# Mutating a nanobody against an HPt domain-containing protein

The target is an HPt domain-containing protein from the Bacteroidota/Chlorobiota group.

Target sequence: MKIPDDPFVQELLPEFIDTWMDDLQNNMPKYLESKNSTELYRLAHTLKGSCLQFGLDEIAAKGIELMEYAKNEEWSKANEIANSLLGLFKNAKDFLIEKGLYEIE

Starting nanobody (both chains are numbered sequentially): EVQLQASGGGLVQAGGSLRLSCAASGRPVSDYTMAWFRQAPGKEREFVTAITRLYGRISYTDSVKGRFTISRDNAKNTVYLEMNSLKPEDTAVYYCATLRYPPPGGLDDPDYYEYWGQGTQVTVSS

The two are predicted to dock like this:
């Protein structure tokens, strides 16, 4: 995992990660269950863009894959990506905790 | 998606107080970082305060620190701005706005905010 060097980006990264983990647990499953391709595509596009801004390139790449699966309604593949995303954010969180860069108030 | 209605503005004497409300519908306020911006005549929209979605972290622009308080009431789906010790310089249209994920540039850039309420006018006479 590559952490951005900018201190202002690092300061916001913990809440960014936790906010995505909350949505992955509470909102993304609803779109998958309802097969809402439009909302899933929109969420995946946001995942890609926001993760690129923070330098989370591996997660952004999964966002790109999820956009394609949502667009093409490939629900089995979409579910596989969605199941892996929470683990990827947990890995990012664990890495930041190990580096002493994770701040919770 | 989410719709925001700002209210509670008015005319008040310097030193007075107002409470602004930002009522949300369509989505819960707990899904968003909530912010207040203001725009005085002939000026650009400026950041006043925000409360972050998950951590509840609060920030204020320097000119309002100690005088303004942001709060969130999830049960009423409403965000408040308590404005005390008002000054003529606080005269502006006040807007509430939302964003979902904290951006790397911070909370004070209006271009990051996705949904905006209609403004409510605050006028502080000297």

All structures and binding effects described here were computed, and none were measured.

## Variant 1: Y55N

In the binder's CDR2, Y55 packed against and hydrogen-bonded to target P14, E15 and D18. With asparagine there, predicted binding was essentially unchanged, so the starting design remained the running best. N55 touched only E15, but a new backbone hydrogen bond from binder R53 to target E15 may have helped compensate.

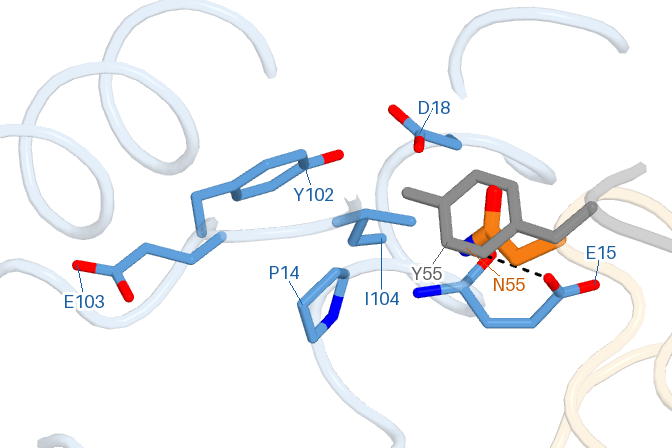
Y55N near target P14, E15 and D18, with the old side chain gray, the new one orange and target residues blue. Dashes in these pictures mark polar contacts in a single prediction; the discussion ignores those that don't recur across predictions.

## Variant 2: P103G

CDR3 residue P103 only grazed target L12 and F54. Replacing it with glycine improved the modelled interface, and this variant became the running best. G103 itself made little contact, but binder P102 and L107 now rested on target L12, and binder R53 gained the backbone bond to E15. Removing a rigid proline probably let the loop settle differently.

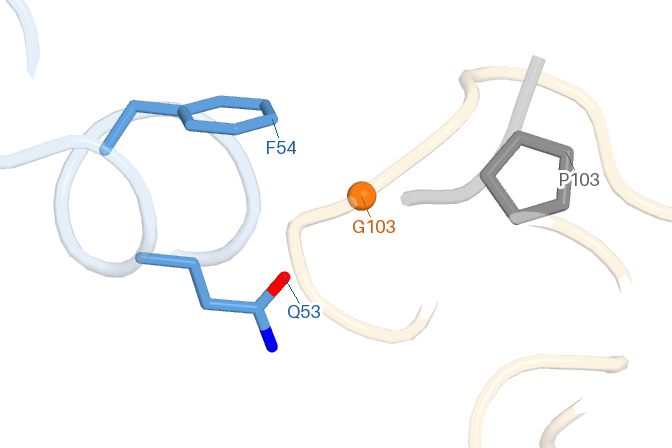
P103G beside target Q53 and F54.

## Variant 3: Y101V

Y101, in CDR3, lay against target F16, T19, W20, D23 and T46 and hydrogen-bonded to D23. The valine variant ranked worse than the running best. V101 kept F16, T19 and W20 but reached neither D23 nor T46, and binder P102 lost target F16. Shorter reach may have contributed in this version of the loop.

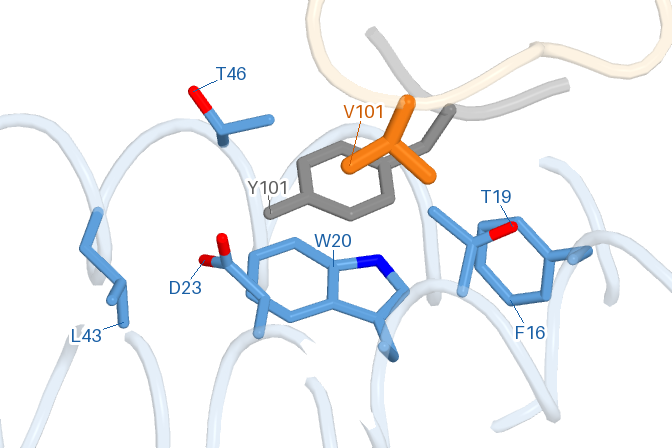
Y101V among target F16, T19, W20, D23 and T46.

## Variant 4: P102L

The binder's P102 sat on target L12 and F16. Leucine was computed to be neutral and was not kept. L102 leaned on target E15 instead, while binder P104 regained target V9, so gains and losses may have roughly cancelled.

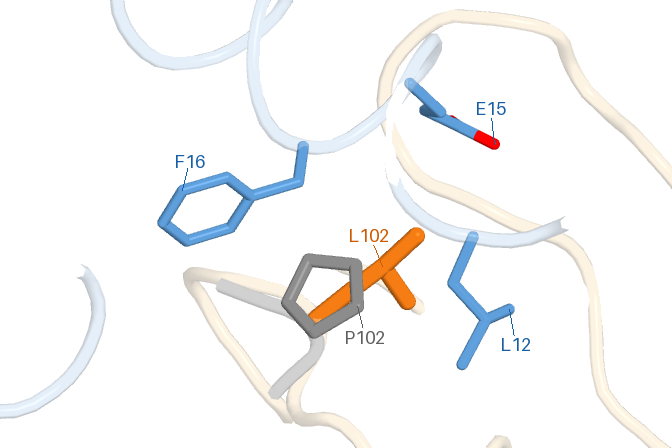
P102L near target L12, E15 and F16.

## Variant 5: Y101W

Tryptophan replaced the CDR3 tyrosine that spanned target F16, T19, W20, D23 and T46. The modelled interface deteriorated sharply. W101 touched only target L43 and T46, and binder P102 and L107 came off target L12. The larger ring system probably could not fit the tyrosine's site.

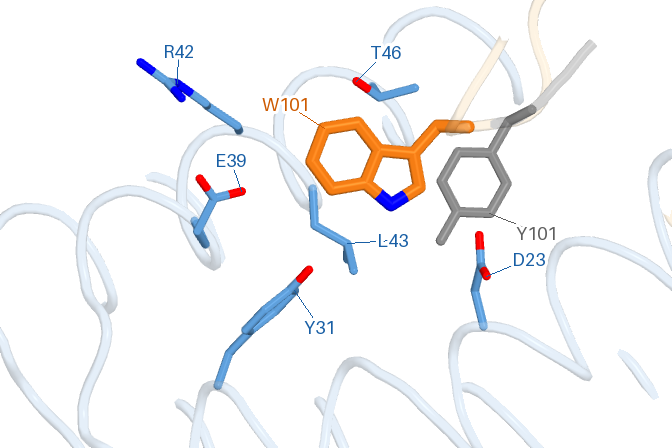
Y101W near target D23, L43 and T46, with the old binder laid onto the new pose.

## Variant 6: T52Y

CDR2 residue T52 both touched and hydrogen-bonded to target E15. With tyrosine, predicted binding was much weaker. The binder could not be placed reliably, so there were no contacts to interpret. A bulky ring may simply have crowded the spot where the small threonine met E15.

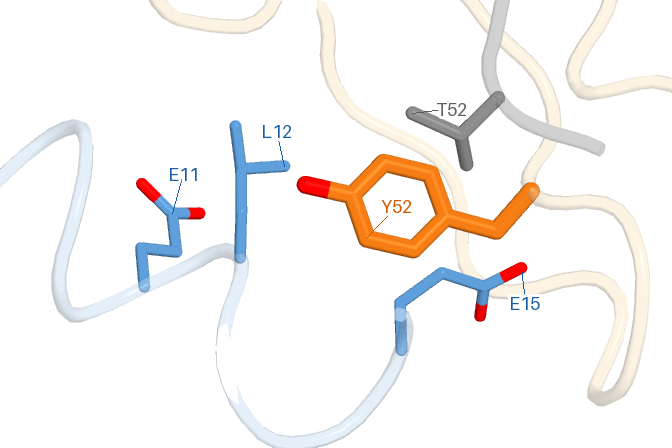
T52Y near target E11, L12 and E15.

## Variant 7: L107G

L107, further along CDR3, rested on target L12. Changing it to glycine was expected to reduce affinity. G107 made no lasting target contact, and binder R57 lost its salt bridge to target E11. The leucine probably supplied hydrophobic cover for L12 and helped steady the binder.

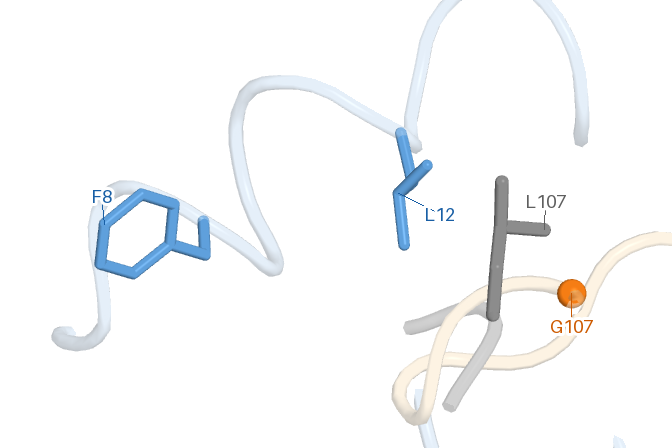
L107G beside target F8 and L12.

## Variant 8: Y55W

Binder Y55 lay along target P14, E15 and D18, hydrogen-bonding to the last two. Tryptophan was computed to be unfavorable. W55 preserved those contacts, yet binder R53 and L54 lost their backbone bonds to E15. Since the smaller asparagine had been tolerated, the extra bulk may have disturbed the neighboring backbone.

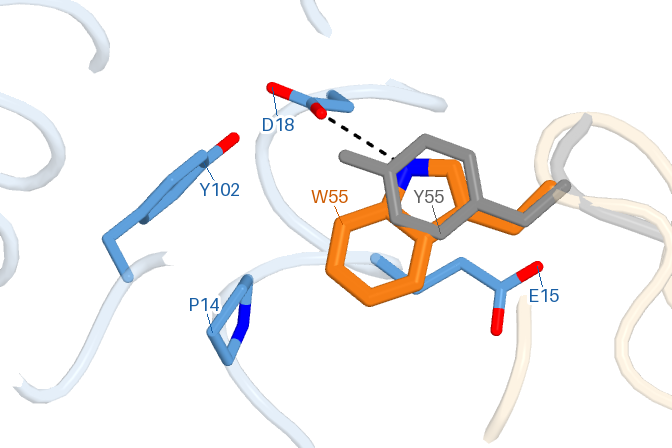
Y55W against target P14, E15 and D18.

## Variant 9: P104F

In CDR3, P104 contacted target Q53 and F54. Phenylalanine made predicted binding stronger, and the running best became P103G/P104F. F104 retained both partners, reached K2, I3 and P4 at the target's N-terminus, and made a backbone hydrogen bond to Q53. Wider packing and that bond may both have helped. Unlike proline, phenylalanine has a backbone NH to donate.

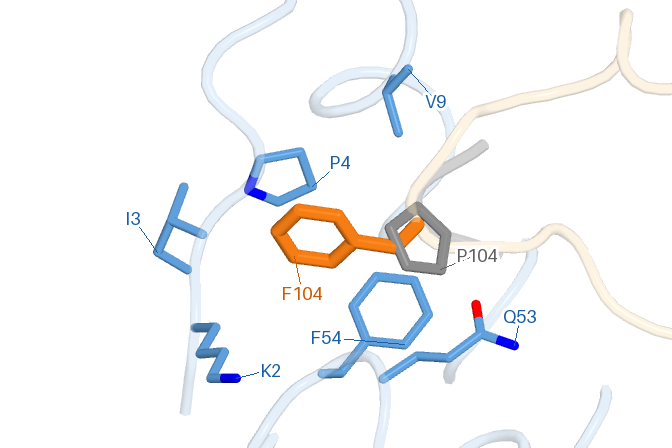
P104F among target K2, I3, P4, Q53 and F54.

## Variant 10: I58T

CDR2 residue I58 had no persistent contact with the target. The threonine variant ranked about level with the running best and was set aside. T58 made no lasting contact either, which likely explains the indifference.

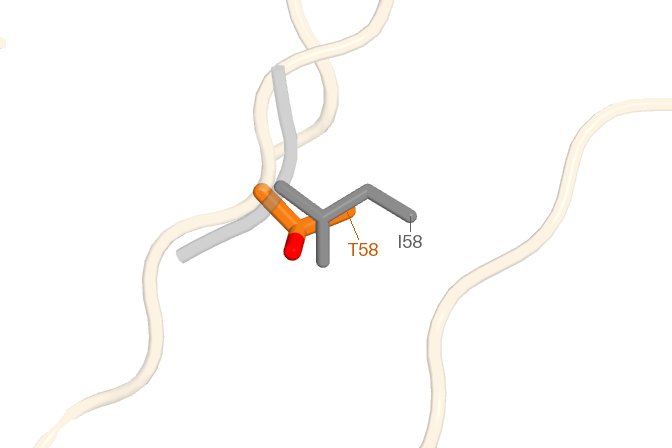
I58T, with no target residue close enough to draw.

## Variant 11: P102L

In the P103G/P104F loop, binder P102 touched target L12, E15 and F16. Leucine on this background was expected to reduce affinity. L102 missed L12, binder S59 and L107 lost target F8, and binder R53 lost its salt bridge to target D22. The same mutation had been neutral earlier, suggesting that its cost depended on the surrounding loop.

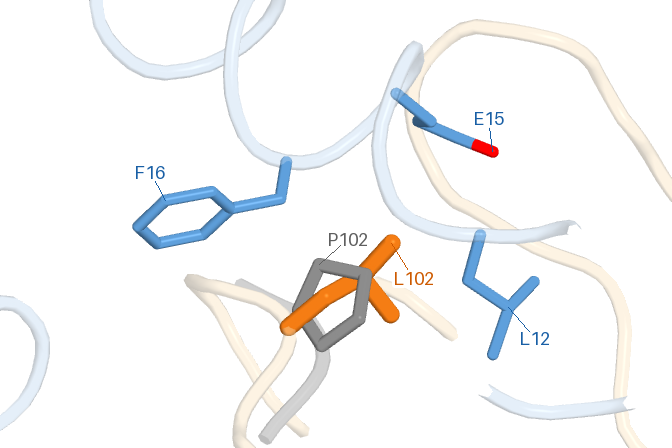
P102L alongside target L12, E15 and F16.

## Variant 12: Y101D

Binder Y101 now contacted target T19, W20, D23 and T46, still hydrogen-bonding to D23. Aspartate was computed to be highly unfavorable. D101 lay close to the like-charged D23, and the binder shifted on the target. Repulsion, together with lost packing, was the likely cause.

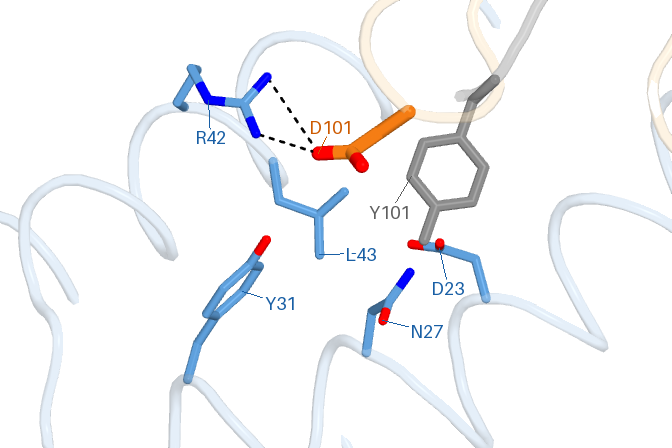
Y101D near target D23, N27 and L43, with the old binder laid onto the new pose.

## Variant 13: T33I

T33, in CDR1, only brushed target E15. The isoleucine variant ranked better, making P103G/P104F/T33I the running best. I33 had no consistent target contact, so the contacts did not explain the gain.

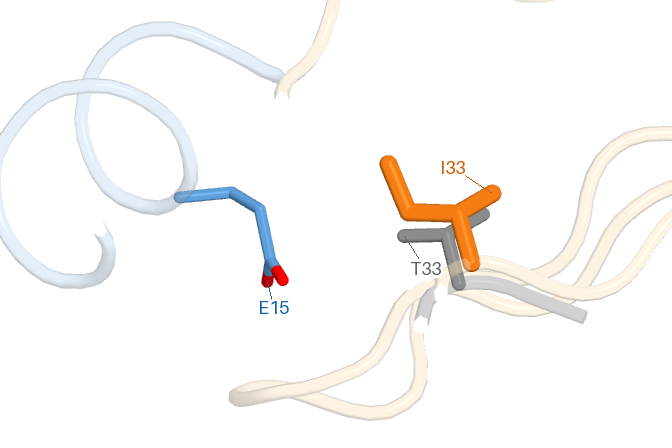
T33I near target E15.

## Variant 14: Y101V

Valine was tried on the P103G/P104F/T33I background, where Y101 still met target T19, W20, D23 and T46. The modelled interface held roughly steady, and the tyrosine stayed. V101 packed against target F16, T19 and W20, while binder R100 picked up T46 and binder E1 replaced E114 as the partner of target R42. Such rearrangements may have offset the loss seen with valine earlier, so the bond from Y101 to D23 appeared dispensable here.

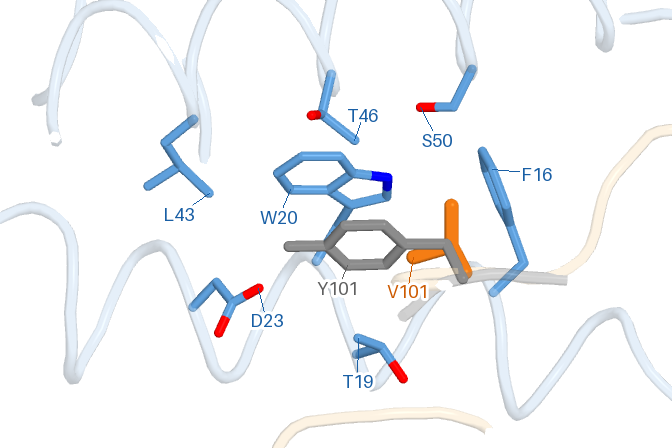
Y101V facing target F16, T19, W20, D23 and T46.

## Variant 15: F104K

Binder F104 covered target K2, I3, P4, Q53 and F54, with a backbone bond to Q53. Lysine left predicted binding much the same and was not carried forward. K104 kept only the packing and backbone bond with Q53. That interaction, or simply the absence of proline, may therefore have mattered more than the aromatic ring.

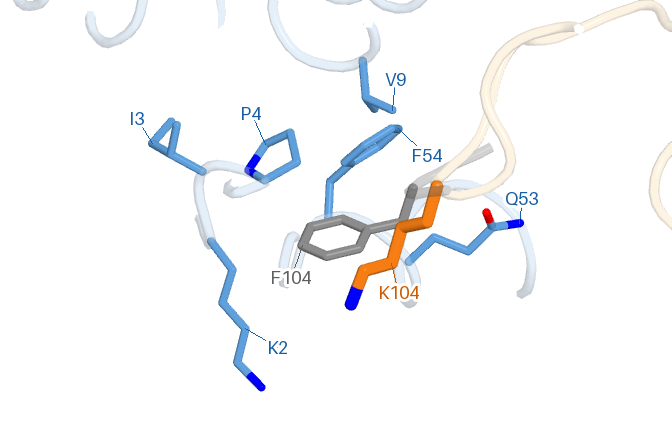
F104K near target K2, I3, P4, Q53 and F54.

## Variant 16: L54F

CDR2 residue L54 touched target E15 and D18 and made a backbone hydrogen bond to E15. Phenylalanine was expected to have little effect on affinity, and the leucine stayed. The binder's new F54 kept the backbone bond and lay against target D18 and D22, apparently exchanging one contact for a comparable one.

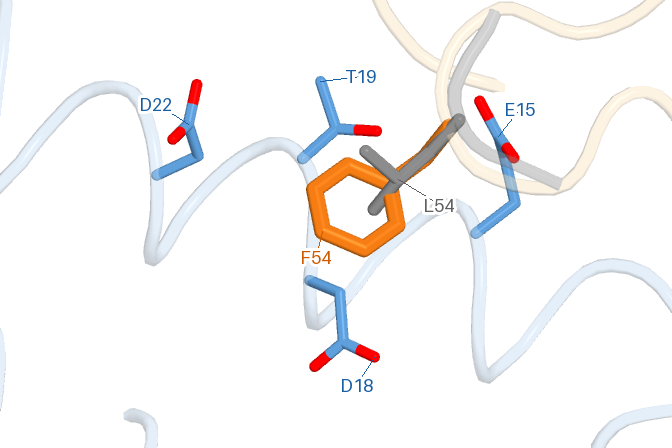
L54F beside target E15, D18, T19 and D22.

## The final design

The overall best was T33I/P103G/P104F. It ranked far better than the starting nanobody, and its interface was predicted with confidence.

Final sequence: EVQLQASGGGLVQAGGSLRLSCAASGRPVSDYIMAWFRQAPGKEREFVTAITRLYGRISYTDSVKGRFTISRDNAKNTVYLEMNSLKPEDTAVYYCATLRYPGFGGLDDPDYYEYWGQGTQVTVSS

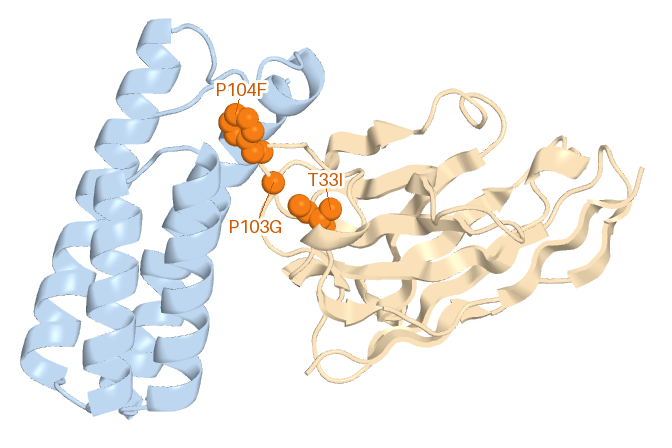
The whole final complex, with the target pale blue, the binder pale orange and side chains that differ from the start as orange spheres.

## What this target wants from a binder

The predictions favor a CDR2 that surrounds target E15 with hydrogen bonds, from T52 and the backbone of residues 53 to 55. Binder position 52 seems to need a small side chain such as threonine. Position 54 accepts leucine or phenylalanine, and position 55 tyrosine or asparagine. Binder R53, R57 and R100 complement the acidic target residues E11, D22 and D23, although these arginines were never mutated.

In CDR3, the predictions favor tyrosine at 101, against target T19, W20, D23 and T46, with valine tolerated in only one background. Proline at 102 and leucine at 107 give hydrophobic cover to target L12. Glycine is preferred to proline at 103, and position 104 benefits from a residue whose backbone can bond to target Q53, as phenylalanine and lysine both did. Isoleucine is favored at CDR1 position 33, for reasons that remain unclear.

The predictions argue against added bulk at binder positions 52, 55 and 101, against a negative charge facing target D23, and against removing the side chain at 107. They also suggest rechecking a mutation whenever the rest of the binder changes, because both Y101V and P102L fared differently on different backgrounds.